Tuning a minibinder against a moss Roadblock/LAMTOR2 domain

A protein surface that mixes oily and charged side chains poses a chemical problem: a partner that covers the first risks stripping water from the second. The site on this target, a Roadblock/LAMTOR2 domain-containing protein from Bryopsida, offered such a mixture across a helix, several strands and their loops.

The target sequence: MGDVEKALRRILNQKDIIGLLLIDQDGNILRNTIPVEHAEKYTTEIPALIIMVRSAVREIECKEDLTMMRIRSRKHEMMIVVDEKFTLMVLQEYPGFWIEPPPLPPTPQRDSDDDYDNDDE

The starting 69-residue minibinder: MSKKEKIKEIKEDIKEIVKEAKGKKNSDEVWLLMIIFTLLIMLVMFLLEDEEDEKEFFEFVREEEKKLQ

All structures and binding effects described here, however plausible, were computed rather than measured. Mutations were always in the binder, and each mutant was built on and compared with the baseline, the best design up to that point.

Leu39→Arg changed a residue on the binder's second helix that lay against target Ile11, Val81, Leu88 and Val90. The mutant scored far below the baseline. No reliable binding pose emerged, probably because this hydrophobic patch could not compensate a buried charge.

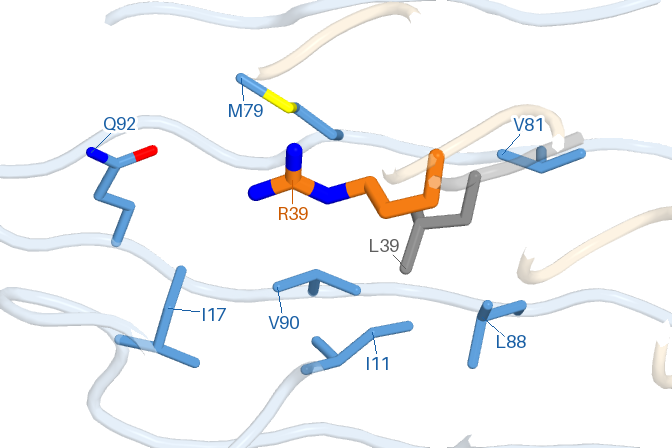
Leu39→Arg is shown with the old side chain gray, the new one orange, and target residues, including Ile11, Val81 and Leu88, blue. Here and below, any dashes link polar atoms that lie close in one sampled model; the text goes by what most predictions agree on, which may be fewer bonds.

Leu32→Glu replaced a leucine touching target Met1, Val4, Leu22 and Phe86. It was predicted to weaken binding. Glutamate reached only Val4 and Phe86, and binder Glu29 lost its hydrogen bond to the target backbone. A carboxylate likely made a poor cover for these oily residues.

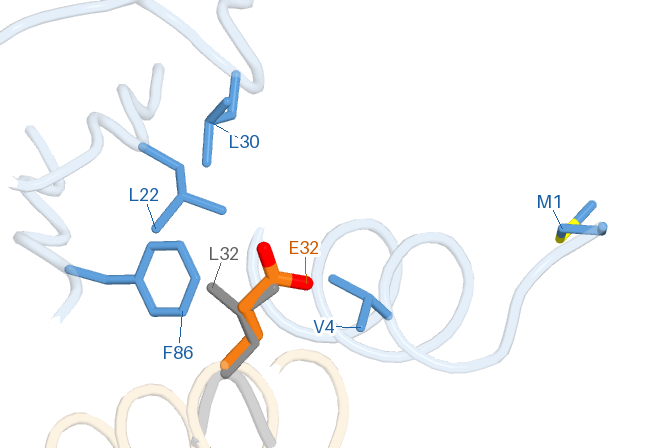
Leu32→Glu is shown with target Met1, Val4, Leu22 and Phe86.

Ile35→Pro altered a mid-helix residue resting on target Val81, Asp83, Phe86 and Leu88. The modelled interface deteriorated, and the binder's placement became uncertain. Proline lacks a backbone NH and may have distorted the helix.

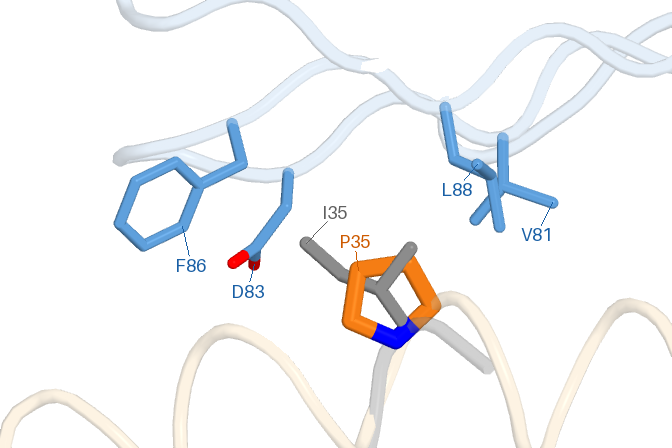
Ile35→Pro appears beside target Val81, Asp83, Phe86 and Leu88.

Leu33→Glu exchanged a leucine that touched target Val4. By the model, this mutant was far less likely to bind, and it had no dependable pose. The lost contact alone hardly explained so large an effect, but repulsion from nearby target Asp3 may have contributed.

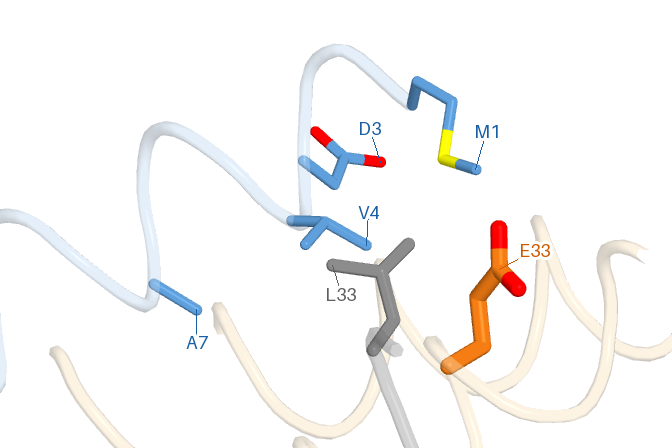
Leu33→Glu is shown near target Asp3, Val4 and Ala7.

Lys6→Ser/Phe46→Val changed a lysine salt-bridged to target Asp16 and a ring lying on target Arg70. The mutant scored about level with the baseline and was not kept. Ser6 made no lasting contact, while Val46 still met Arg70, suggesting that neither the bridge nor the ring was essential.

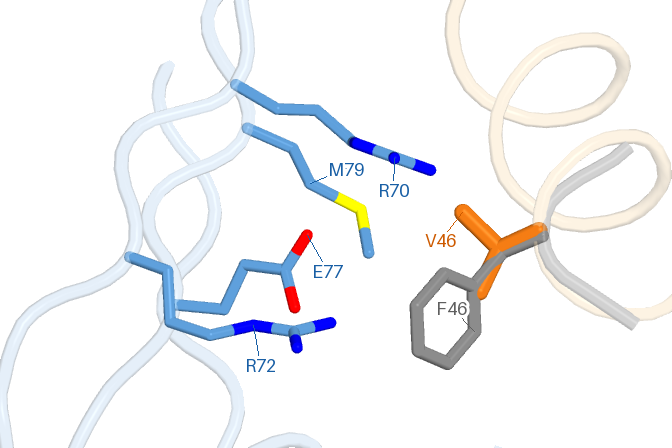
Phe46→Val appears with target Arg70, Arg72 and Glu77.

Glu29→Asn/Leu32→Glu altered the glutamate hydrogen-bonded to the backbone of target Met1 and the leucine covering target Val4, Leu22 and Phe86. The pair was predicted to diminish binding greatly, and the model found no convincing complex. Since Leu32→Glu alone had cost less, replacing Glu29 apparently added to the damage.

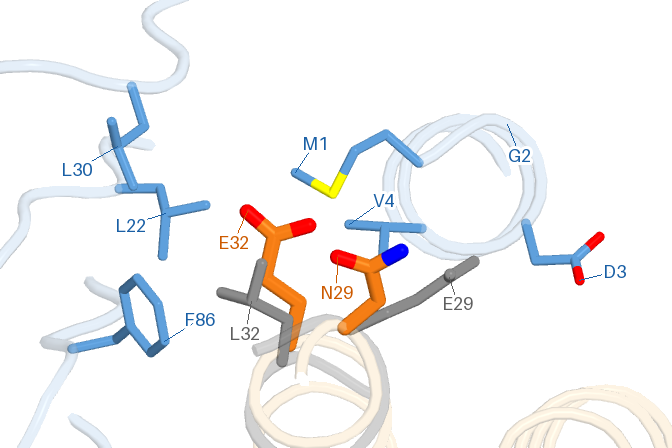
Glu29→Asn/Leu32→Glu is overlaid on the earlier design's pose, near target Met1, Val4 and Phe86.

Lys6→Arg/Glu20→Thr/Ile36→Arg/Met42→Arg spanned two binder helices. Lys6 had paired with target Asp16, and Glu20 with target Lys6 and Arg10. Ile36 had touched target Ala7, Leu8 and Ile11, and Met42 target Met68, Arg70 and Met79. The mutant scored far lower, without a trustworthy pose. Arginines at two hydrophobic positions were the likeliest cause, although no mutation was isolated.

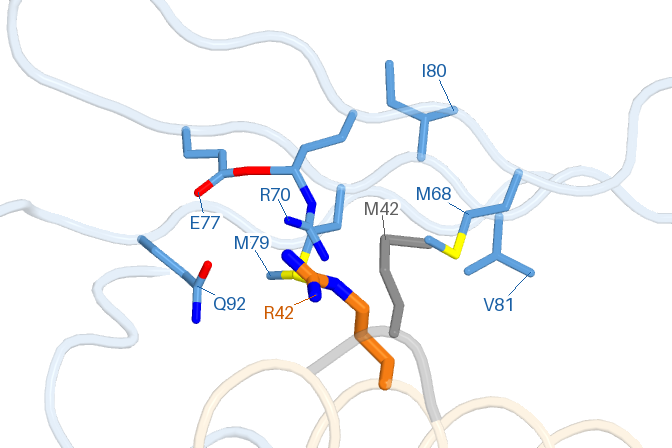
Met42→Arg is shown among target Met68, Arg70 and Met79.

Phe46→Asp put an acid in place of the ring on target Arg70. Predicted binding was essentially unchanged, and the baseline stayed. Asp46 formed a salt bridge with Arg70, whose benefit may have been offset by the cost of shedding water.

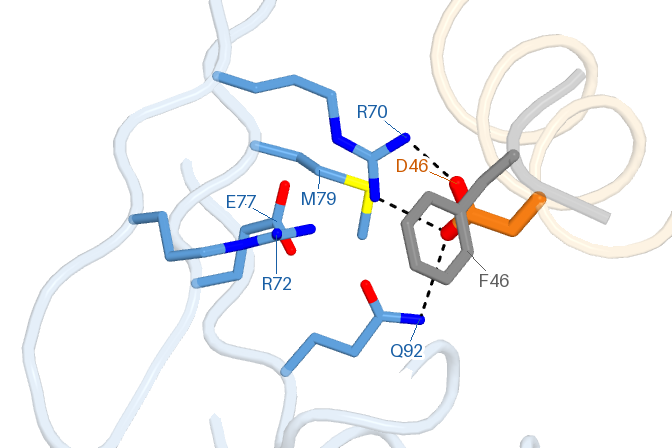
Phe46→Asp appears beside target Arg70, Arg72 and Glu77.

Glu20→Lys/Thr38→Arg changed a glutamate that bridged target Lys6 and Arg10 but sat close to target Asp3, and a threonine touching target Met68 and Val81. The modelled interface improved, and this mutant became the baseline. Lys20 paired with Asp3, despite lying near target Lys6. Arg38 kept the threonine's contacts, adding a salt bridge to target Asp83 and a hydrogen bond to the backbone of target Val82. Better charge matching at either position could explain the gain.

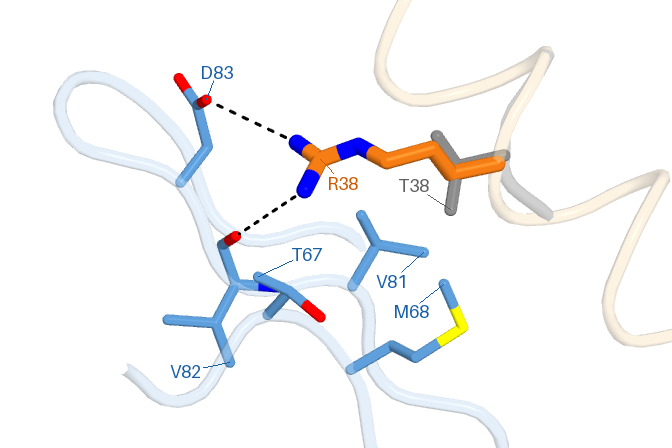
Thr38→Arg is shown with target Met68, Val81, Val82 and Asp83.

Glu9→Lys/Ile10→Tyr/Ile35→Ala/Leu40→Phe replaced two residues that grazed target Arg10 and Gln14, the isoleucine over the target's strands, and a leucine on target Ile11. The mutant scored below the baseline. Tyr10 hydrogen-bonded to Gln14 and Phe40 still met Ile11, but Ala35 only brushed target Val81 and Leu88. That lost packing plausibly outweighed any gains.

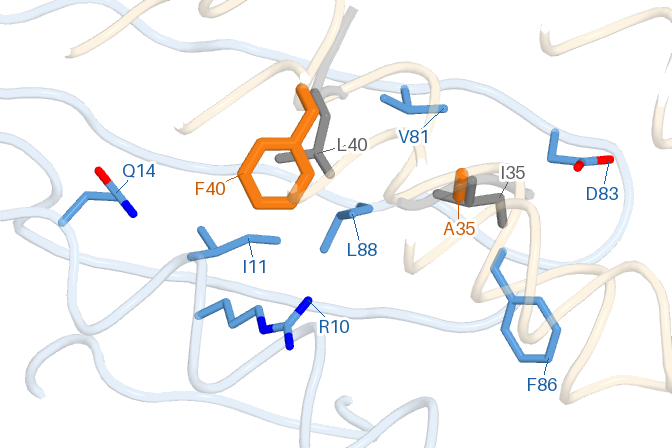
Ile35→Ala/Leu40→Phe appears with target Ile11, Val81 and Leu88.

Ile35→Met/Ile36→Tyr/Arg38→Asp/Leu39→Met rebuilt the stretch covering target Ala7, Leu8, Ile11, Val81 and Leu88 and bridging to target Asp83. It was predicted to weaken binding severely, and the binder could not be placed reliably. Tyrosine may have crowded the target helix, while aspartate may have repelled Asp83.

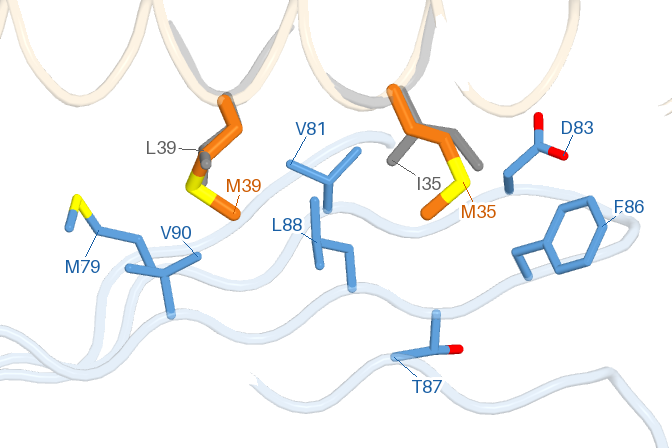
Ile35→Met/Leu39→Met is shown against target Val81, Phe86, Leu88 and Val90.

Lys24→Ser shortened a loop residue salt-bridged to target Asp3. The model judged this mutant less likely to bind. Serine made no persistent contact, and binder Leu40 and Phe46 lost touch with target Ile11 and Glu77, respectively. The bridge seemed to help seat the binder.

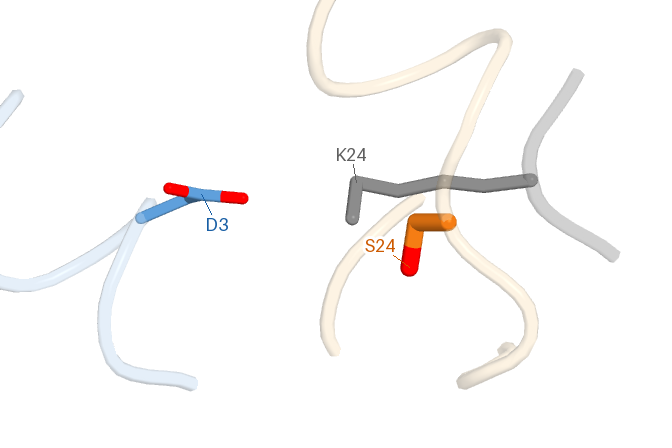
Lys24→Ser appears with target Asp3.

Trp31→Arg replaced a ring lying across target Asp83, Lys85 and Phe86. It was predicted to boost binding and was carried forward. Arg31 kept those contacts and formed a salt bridge with Asp83. Its long chain probably preserved the packing while its tip complemented the acid.

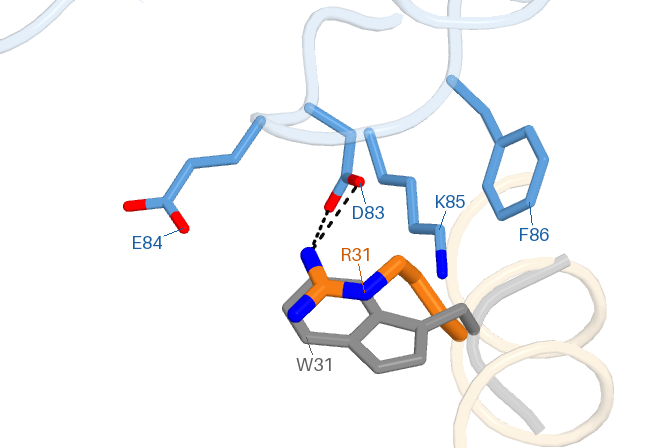
Trp31→Arg is shown beside target Asp83, Glu84, Lys85 and Phe86.

Lys15→Glu/Arg31→Trp/Ile35→Ala/Met42→Asp altered a lysine with no steady partner, the arginine paired with target Asp83, the isoleucine on target Val81 and Leu88, and the methionine on target Met68, Arg70 and Met79. The modelled interface deteriorated sharply. Asp42 gained a salt bridge to Arg70, but Trp31 lacked the one to Asp83 and Ala35 scarcely reached the strands. Those losses, and a charge set against methionines, probably shared the blame.

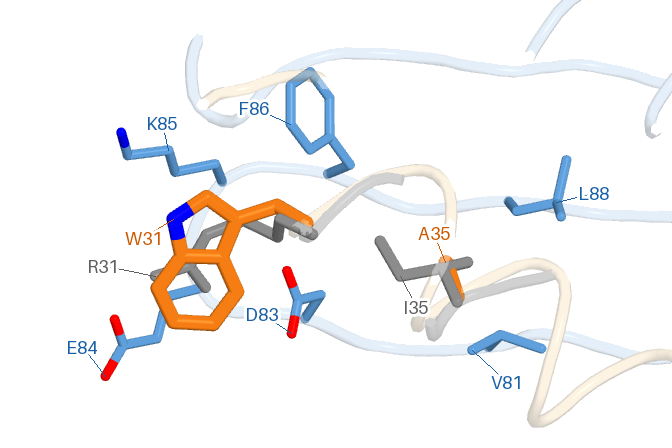
Arg31→Trp/Ile35→Ala appears with target Val81, Asp83 and Phe86.

Leu32→Lys/Leu33→Ile/Arg38→Gln/Leu39→Ile changed two leucines around target Val4, an arginine by then touching only target Val81, and the leucine between target Ile11 and the strands. The mutant scored far below the baseline. Ile39 kept its predecessor's partners and Gln38 touched target Met68 and Val81, but Lys32 lost target Met1 and Ile33 merely skimmed target Asp3 and Val4. A looser hold on the target's N-terminus was a plausible cause.

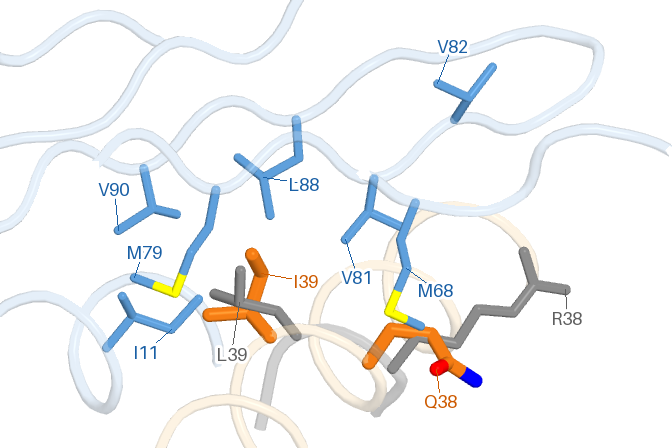
Arg38→Gln/Leu39→Ile is shown with target Ile11, Met68, Val81 and Val90.

Ile35→Val trimmed one carbon from the side chain on target Val81, Asp83, Phe86 and Leu88. The prediction hardly moved, and isoleucine stayed. Valine lost Phe86 but held the rest, while binder Arg31 gained a salt bridge to target Glu84. A smaller branched side chain apparently sufficed.

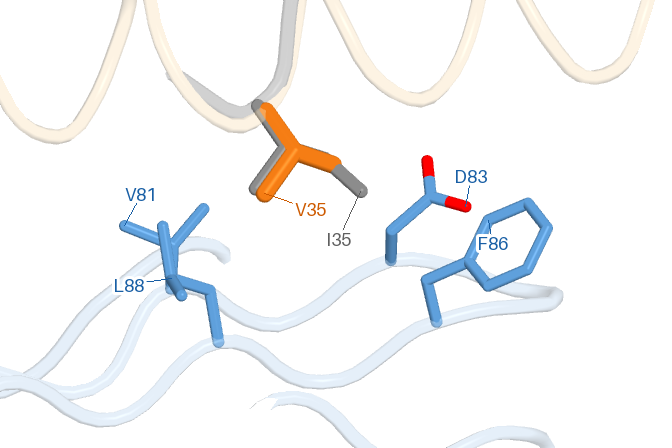
Ile35→Val appears among target Val81, Asp83, Phe86 and Leu88.

Phe46→Gly removed the side chain resting on target Arg70. It was predicted to strengthen binding and entered the baseline. Glycine made only glancing contact with Arg70 and nothing new formed, so the contacts did not explain the gain.

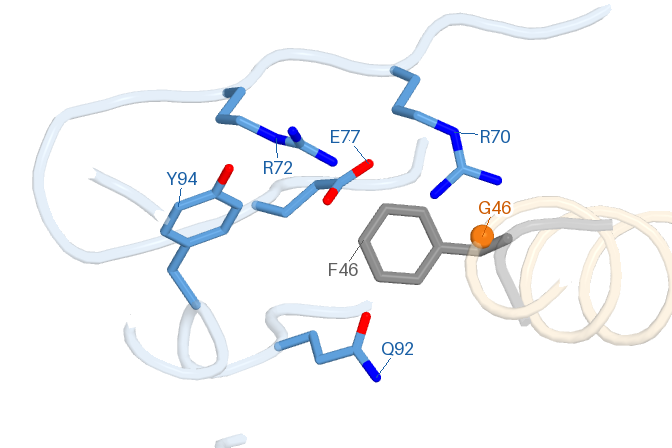
Phe46→Gly is shown near target Arg70, Arg72 and Glu77.

Lys20→Glu/Leu39→Met/Leu40→Asn/Leu43→Ile changed the lysine paired with target Asp3, the leucine in the central hydrophobic patch, and leucines on target Ile11 and Met79. The mutant scored above the baseline and replaced it. Met39 kept the leucine's contacts and added target Ile80, Asn40 hydrogen-bonded to target Gln14, Ile43 stayed on Met79, and Glu20 regained target Arg10. Fuller packing or the hydrogen bond may have helped, though neither was tested alone. The reversal also suggested that Lys20 was not essential.

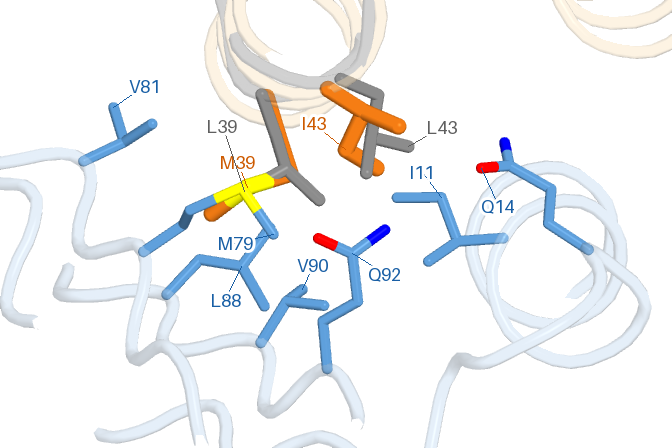
Leu39→Met/Leu43→Ile appears with target Ile11, Met79, Val81 and Val90.

Glu16→Ile/Ile35→Val replaced a glutamate leaning on target Arg10 and the isoleucine over target Val81, Phe86 and Leu88. The mutant scored about the same and was not adopted. Ile16 still touched Arg10 and Val35 again lost Phe86, while binder Ile17 regained target Ala7. Both positions appeared to tolerate the exchange.

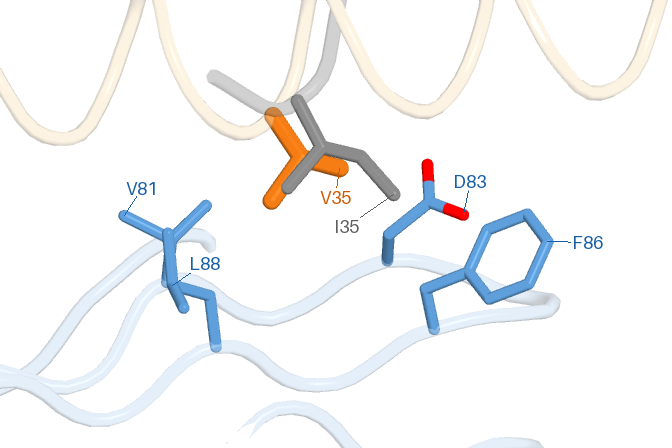
Ile35→Val is shown beside target Val81, Asp83, Phe86 and Leu88.

The best design carried Trp31→Arg/Thr38→Arg/Leu39→Met/Leu40→Asn/Leu43→Ile/Phe46→Gly. It scored far above the starting design, with a confidently predicted interface.

Its sequence: MSKKEKIKEIKEDIKEIVKEAKGKKNSDEVRLLMIIFRMNIMIVMGLLEDEEDEKEFFEFVREEEKKLQ

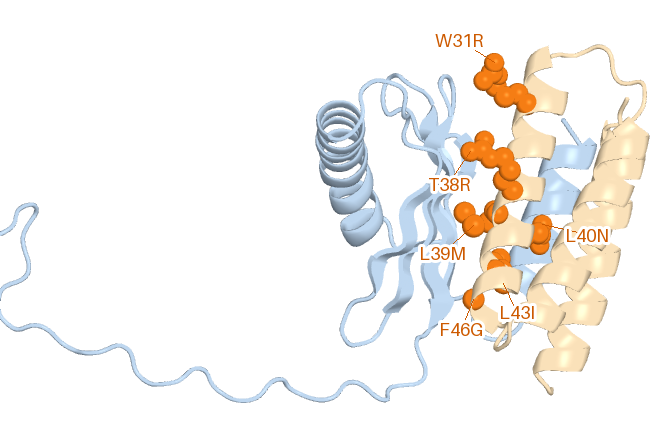
The final complex shows the target in pale blue and the binder in pale orange, with side chains that differ from the start as orange spheres.

The predictions favored a binder whose second helix laid an unbroken hydrophobic face on the target. Binder Leu32 and Leu33 covered the region around target Val4, Ile36 met the target helix, and Ile35, Met39, Met42 and Ile43 covered the strands. Position 35 accepted isoleucine or valine, and position 39 leucine or methionine.

Around that face, the model preferred matched polar partners: binder Lys24 with target Asp3, binder Arg31 with target Asp83, and probably binder Glu29 with the backbone of target Met1. Binder Arg38 and Asn40 arrived in favorable combinations, so their individual worth remained uncertain. Binder position 46 did best as glycine, and a salt bridge there brought no predicted gain. The changes to avoid in the binder were arginine at 39, glutamate at 32 or 33, proline at 35 and loss of Lys24, along with, on the weaker evidence of combined mutations, alanine at 35, acid at 38 and charges at 36 or 42.